Biochemist: The target is N-(5'-phosphoribosyl)anthranilate isomerase from the PVC group: MKPFVKICGLCSAEDVAAVAARQPDAIGFVFWPKSKRNVAAAEVADWTRALPSSIAKVGVFVDDSAEEIARTAATAGLDVIQLHGFSNDWKNCETFFQSLEKGAENFPIIGKRSWKVWQVVHLTKDETAVGPCDRVDAFLLDSYSAESPGGTGRVCDWVAAREFVERSKKPVLLAGGLTPENVGEALRQVHPWGVDVSSGVEIAPGKKDIRKVTSFIEQCRSL

The starting nanobody, numbered sequentially along its chain, is: QVQLQESGGGLVQAGGSLRLSCAASGRITNIFSMGWYRQAPGKERELVATIKPFPGEDYADSVRGRFTIARDNAKNTVYLQMNSLNPEDTAVYYCNAKVYDREELELVDYWGQGTQVTVSS

Structural biologist: Every structure and outcome here reflects how a computer model sees the interface, and none is a laboratory measurement.

Biochemist: The first round is F to S at position 54, in the binder's CDR2. What happens?

Structural biologist: Predicted affinity is about the same. The phenylalanine ring rests against the target's V165 and H191, while serine reaches only H191, and binder L105 also loses contact with target K116. A large hydrophobic group appears dispensable here. The starting design stays as the parent sequence, the best so far, on which each replacement is made.

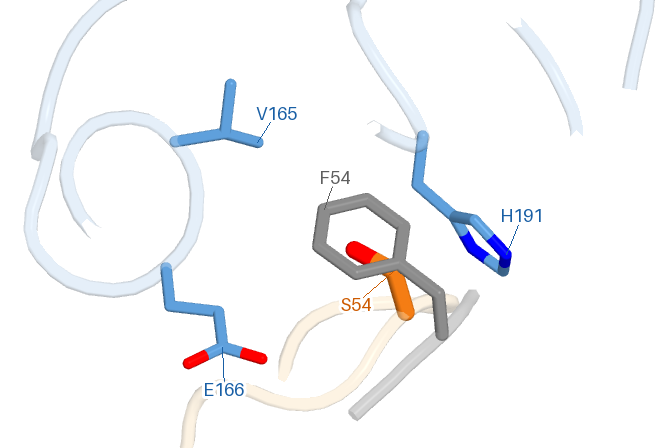
F to S at position 54 beside target V165, E166 and H191, with the old side chain gray, the new one orange and target residues blue. The close-ups each come from a single predicted structure, whose polar contacts are dashed; the text counts only contacts that most of the models share.

Biochemist: What about K to N at position 52, in the same loop?

Structural biologist: Predicted affinity is far lower. The lysine hydrogen-bonds to the backbone of target V165, E166 and S168, where a helix gives way to a loop. With asparagine, the binder cannot be placed reliably. Backbone carbonyls at a helix end suit a positive amino group, and asparagine probably lacks both the reach and the charge. K52 stays.

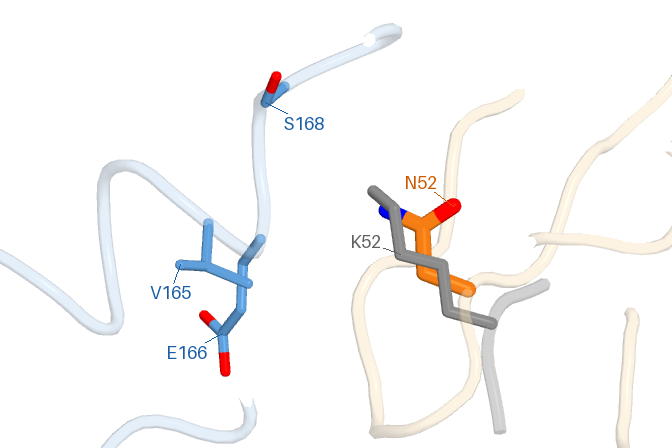
K to N at position 52, with target V165, E166 and S168.

Biochemist: And G to Y at position 56, also in CDR2?

Structural biologist: That gives higher predicted affinity. Glycine only grazes the target's helix at E166, whereas tyrosine lies against it, plausibly covering surface that was left bare. Elsewhere, binder F54 gains contact with E166, and binder R102 and L105 with target F4. Y56 joins the parent sequence.

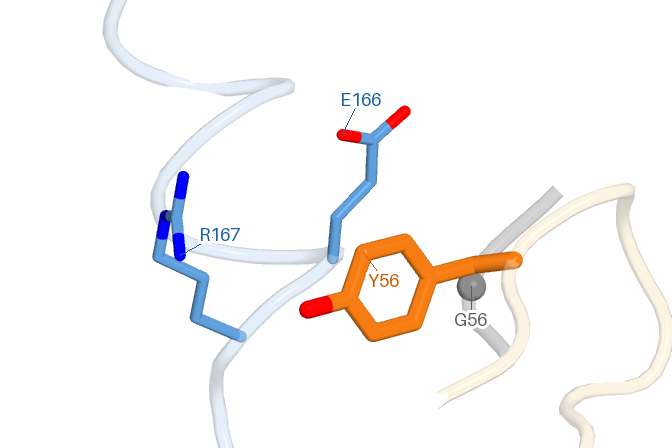
G to Y at position 56, with target E166 and R167.

Biochemist: How does Y to T at position 56 compare?

Structural biologist: It comes out lower in predicted affinity, so tyrosine is kept. Threonine still sits against target E166, so a change of partner doesn't explain the drop. My inference is that a small branched side chain covers less of the glutamate than a flat ring does.

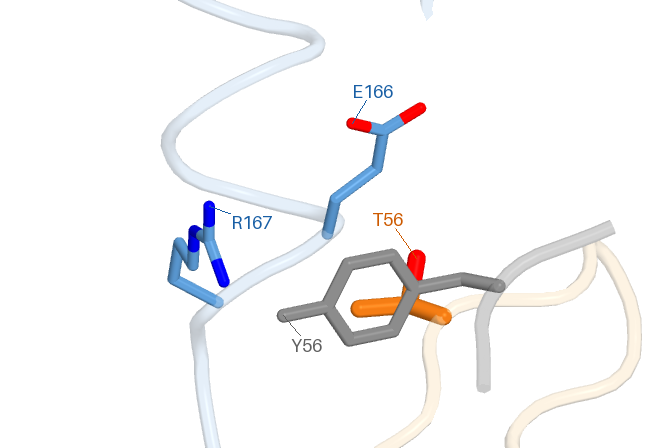
Y to T at position 56, with target E166 and R167.

Biochemist: In CDR1, what does N to D at position 30 do?

Structural biologist: It leaves predicted affinity essentially unchanged. Neither residue holds a consistent contact with the target, which may be why the added negative charge matters little. Target F4 trades its contact with binder R102 for one with Y100. The replacement isn't carried forward.

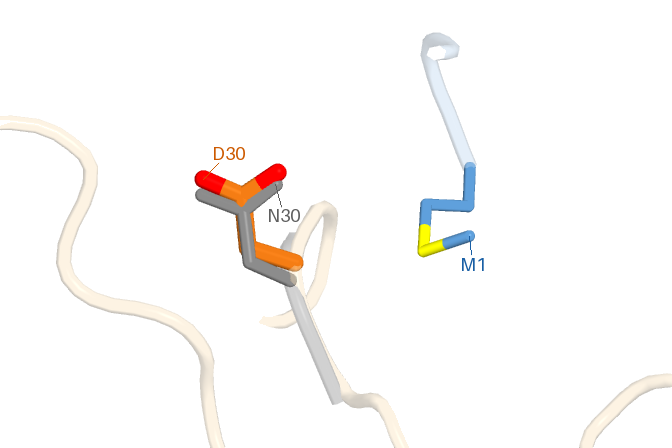
N to D at position 30, with target M1.

Biochemist: Next is L to I at position 105, in CDR3.

Structural biologist: Predicted affinity falls far below the parent's. Leucine nestles against F4, A56 and K116 on the target's strands, but the isoleucine variant finds no dependable binding position. The two are equal in size and similarly hydrophobic, so shape is the likely issue: isoleucine branches next to the backbone, which could spoil the fit or alter the loop. Leucine remains.

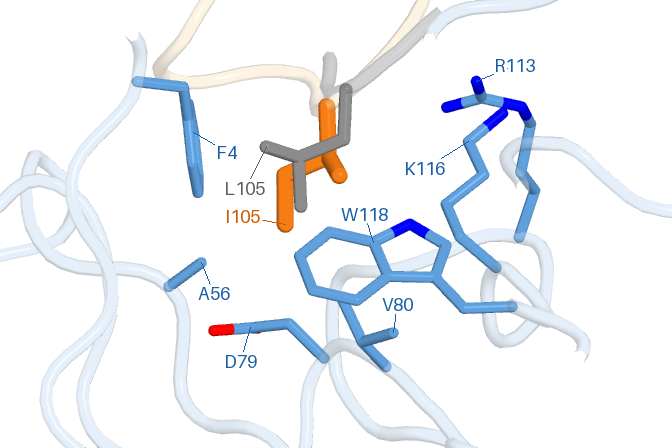
L to I at position 105, with target residues including F4, A56, V80 and K116.

Biochemist: What follows from Y to R at position 100, also in CDR3?

Structural biologist: Much lower predicted affinity. Tyrosine lies against target P171 and W193, ring-shaped residues that make good partners for an aromatic side chain. With arginine, the modelled complex becomes uncertain. A flexible, charged chain presumably suits this nonpolar patch poorly, and the parent keeps Y100.

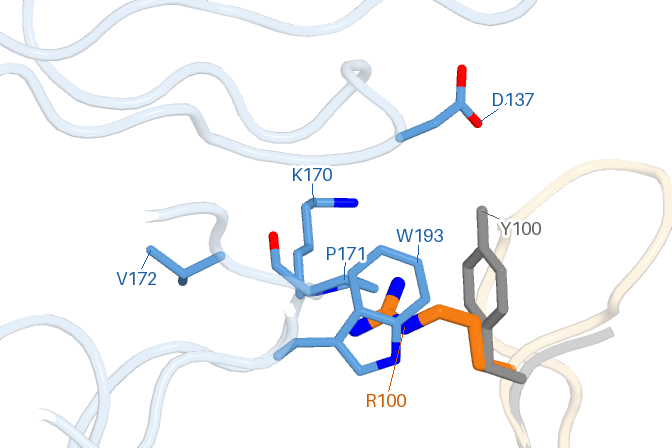
Y to R at position 100, overlaid on the parent's pose, with target residues including P171 and W193.

Biochemist: And E to T at position 106, further along that loop?

Structural biologist: Predicted affinity is higher, and T106 enters the parent sequence. Glutamate forms a salt bridge with target K116, while threonine merely brushes K116 and D137. Binder R102 also loses its contact with target F4. These losses don't explain a gain. Removing a negative charge near target D137 might help, but that is conjecture.

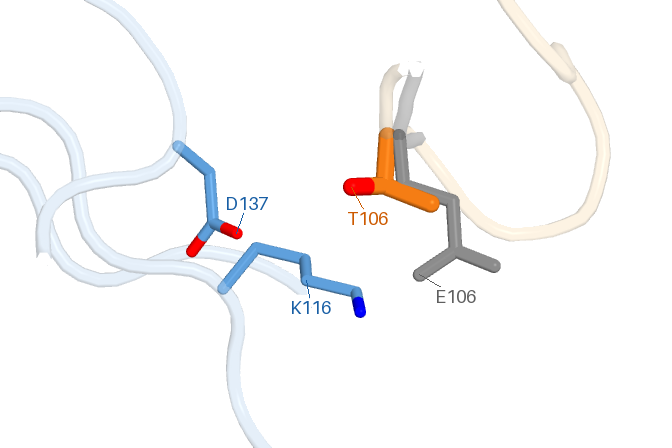
E to T at position 106, with target K116 and D137.

Biochemist: This round combines F to S at position 54, Y to A at position 56, Y to V at position 100 and T to V at position 106. How does it fare?

Structural biologist: Predicted affinity is far lower, with no trustworthy placement of the binder, so the parent stands. The round removes the CDR2 rings that cover target V165, E166 and H191, along with the CDR3 ring that meets target F4, P171 and W193. Binder T106 has little contact to lose. Earlier rounds make positions 56 and 100 the likelier causes, though this one cannot separate them.

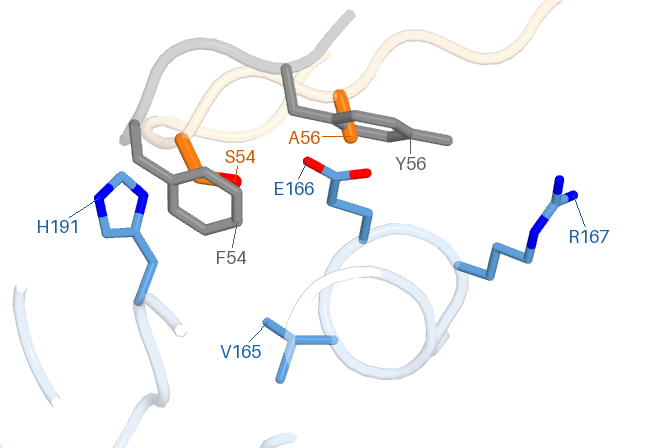
F to S at position 54 and Y to A at position 56, with target V165, E166, R167 and H191.

Biochemist: What about T to S at position 29, F to Y at position 54, Y to F at position 56 and L to R at position 105?

Structural biologist: Together they give much lower predicted affinity, and none is kept. In the parent, T29 skims target M1, the CDR2 rings lie around the target's helix, and L105 touches target A56. The variant has no reliable arrangement to compare. Three replacements are chemically mild, so I suspect the charged arginine at a position already sensitive to isoleucine, but its effect isn't isolated.

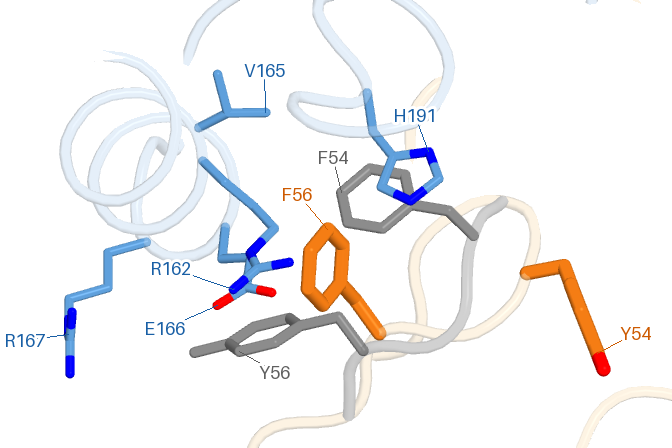
F to Y at position 54 and Y to F at position 56, overlaid on the parent's pose, with target residues including V165, E166 and H191.

Biochemist: Then come N to D at position 30, I to L at position 31, F to S at position 54 and P to G at position 55. What is the result?

Structural biologist: Higher predicted affinity, and all four pass into the parent sequence. In CDR1, position 30 shifts its glancing contact from target W193 to M1 and K2, while position 31 grazes M1 either way. In CDR2, serine keeps target H191 but gives up V165 and E166, and position 55 has no stable contact before or after. The contacts offer no clear explanation. Glycine in place of proline may let the loop settle better, but no single replacement can take the credit.

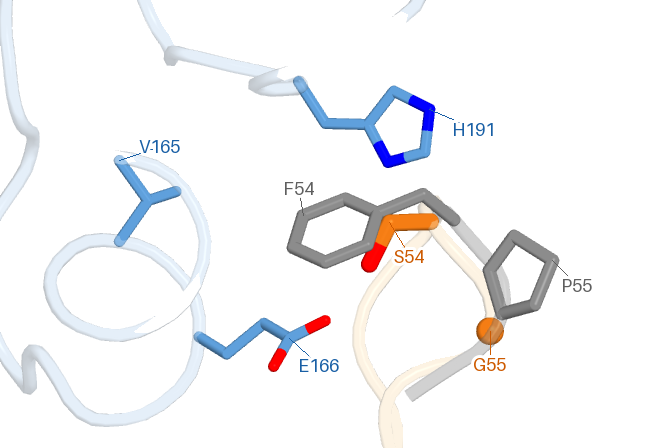
F to S at position 54 and P to G at position 55, with target V165, E166 and H191.

Biochemist: What does K to E at position 98, in CDR3, do?

Structural biologist: Predicted affinity holds roughly level. Neither side chain engages the target steadily, which probably explains why reversing the charge is tolerated. The parent retains lysine.

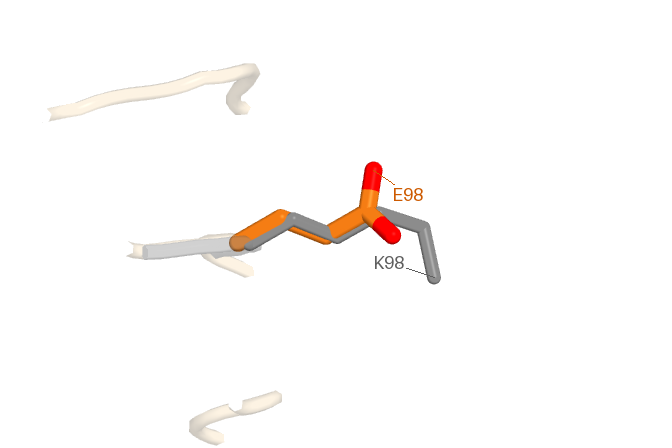
K to E at position 98, with no target residue close enough to draw.

Biochemist: And Y to K at position 56?

Structural biologist: Predicted affinity drops sharply, so Y56 stays. Lysine still lies against target E166, but no salt bridge appears, and binder S54 loses contact with target H191. Opposite charges don't guarantee a useful pairing. This glutamate seems to serve more as a surface for a ring to cover.

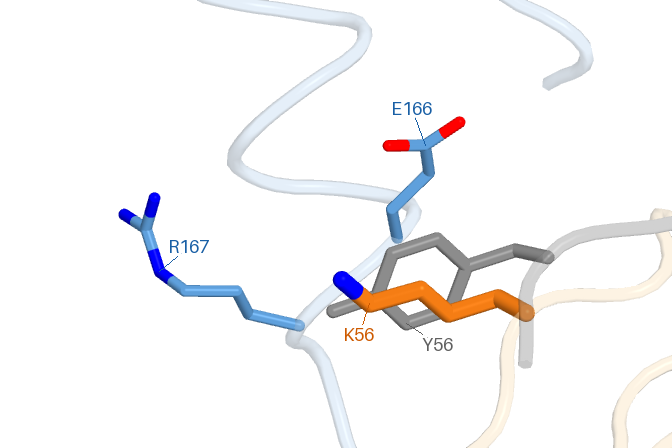
Y to K at position 56, with target E166 and R167.

Biochemist: How does Y to W at position 100 turn out?

Structural biologist: Predicted affinity is lower, and tyrosine is retained. Tryptophan meets the same target residues, P171 and W193, and binder T106 gains a hydrogen bond to target D137. However, binder R102 loses its hydrogen bond to the backbone of target K2, and binder L105 comes away from target F4. The bulkier ring may fit only by displacing the rest of CDR3.

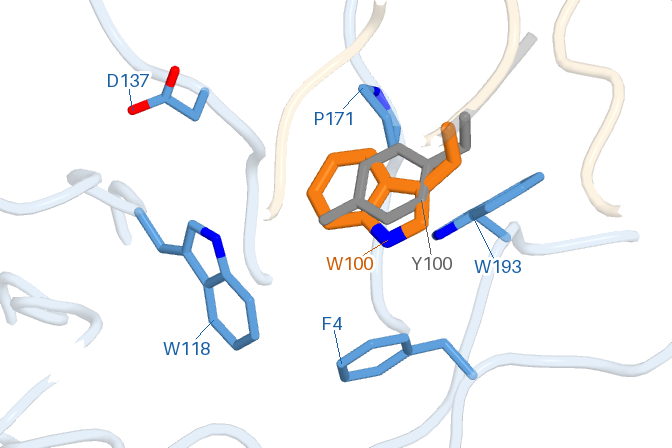
Y to W at position 100, with target F4, W118, D137, P171 and W193.

Biochemist: What about E to F at position 104, in the same loop?

Structural biologist: There is no appreciable change in predicted affinity. Glutamate and phenylalanine both make only marginal contact with target K116, so the ring apparently finds little to bury itself against. The parent sequence keeps E104.

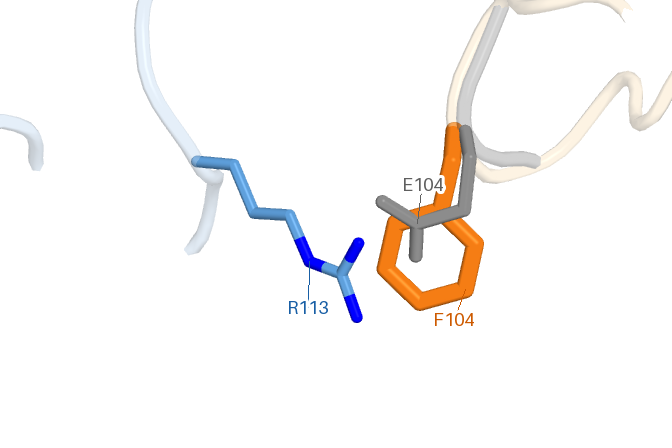
E to F at position 104, with target R113.

Biochemist: Another round brings F to Y at position 32, Y to A at position 56, Y to I at position 100 and R to G at position 102. What happens?

Structural biologist: Predicted affinity is far lower, and the binder is modelled in a different pose. CDR1 position 32 leaves target K169, K170 and P171 for F86. Position 56 loses target E166, and position 100 moves from target P171 and W193 to the target's W32 and F86. At position 102, the salt bridge to target D25 and hydrogen bond to K2 give way to a backbone hydrogen bond with target S35. Changing several anchors at once probably undoes the original fit, though their shares are unknown. The parent is unchanged.

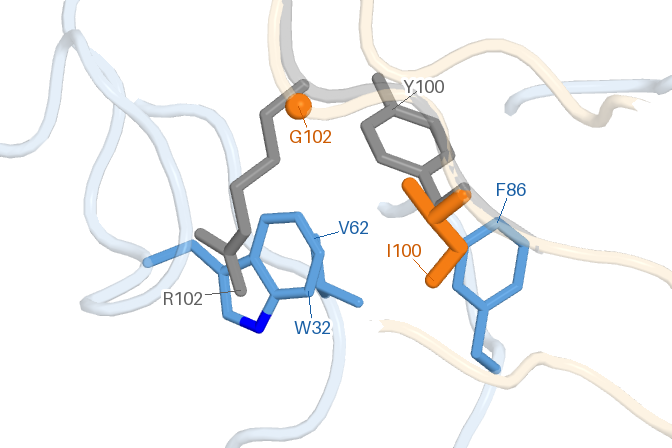
R to G at position 102 and Y to I at position 100, with the parent overlaid on the new pose beside target W32, V62 and F86.

Biochemist: And Y to Q at position 56?

Structural biologist: That makes predicted affinity much lower, and it isn't adopted. Glutamine contacts target E166 just as tyrosine does, so the contacts leave the drop unexplained. Taken with glycine, threonine and lysine, it suggests that this position benefits from a broad, rigid ring.

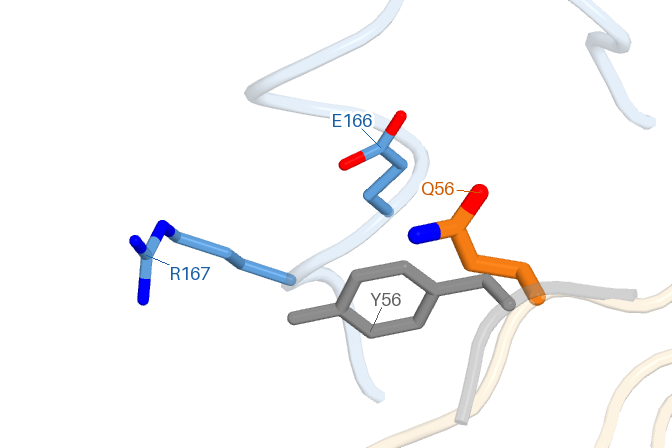
Y to Q at position 56, with target E166 and R167.

Biochemist: Which design is best overall?

Structural biologist: The parent sequence from round eleven, carrying D30, L31, S54, G55, Y56 and T106. Its predicted affinity is far higher than the starting design's, and its interface is modelled with confidence: QVQLQESGGGLVQAGGSLRLSCAASGRITDLFSMGWYRQAPGKERELVATIKPSGYEDYADSVRGRFTIARDNAKNTVYLQMNSLNPEDTAVYYCNAKVYDREELTLVDYWGQGTQVTVSS

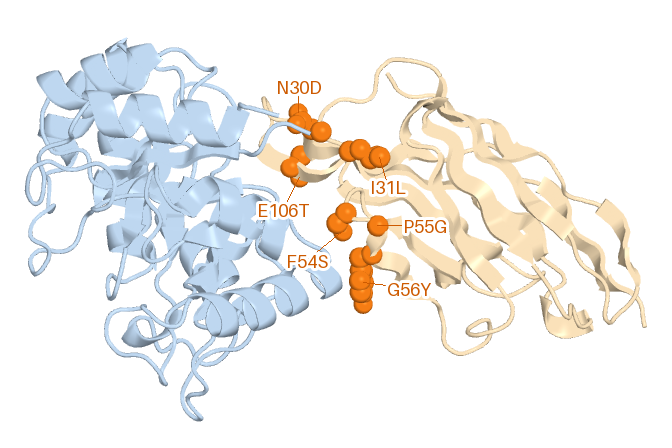
The whole final complex, with the target pale blue, the binder pale orange and side chains that differ from the start as orange spheres.

Biochemist: So what does this target want from a binder?

Structural biologist: In CDR2, the predictions favor a long, positive lysine at position 52 for the backbone at the target's helix end, and tyrosine at 56 to cover target E166. In CDR3, they favor tyrosine at 100 against target P171 and W193, and leucine at 105 against target F4, A56 and K116.

The modelled interface also uses binder F32 on the target loop from K169 to P171, L107 on target P171, R102 with target D25 and K2, and a backbone hydrogen bond from E103 to target R113. None of those binder residues is replaced alone, so their requirements are less certain.

Threonine is favored over glutamate at binder position 106 despite the lost salt bridge, while 30, 54, 98 and 104 tolerate the single replacements tried. The predictions argue against asparagine at 52, small or flexible side chains at 56, arginine or a larger ring at 100, and even a change as modest as isoleucine at 105.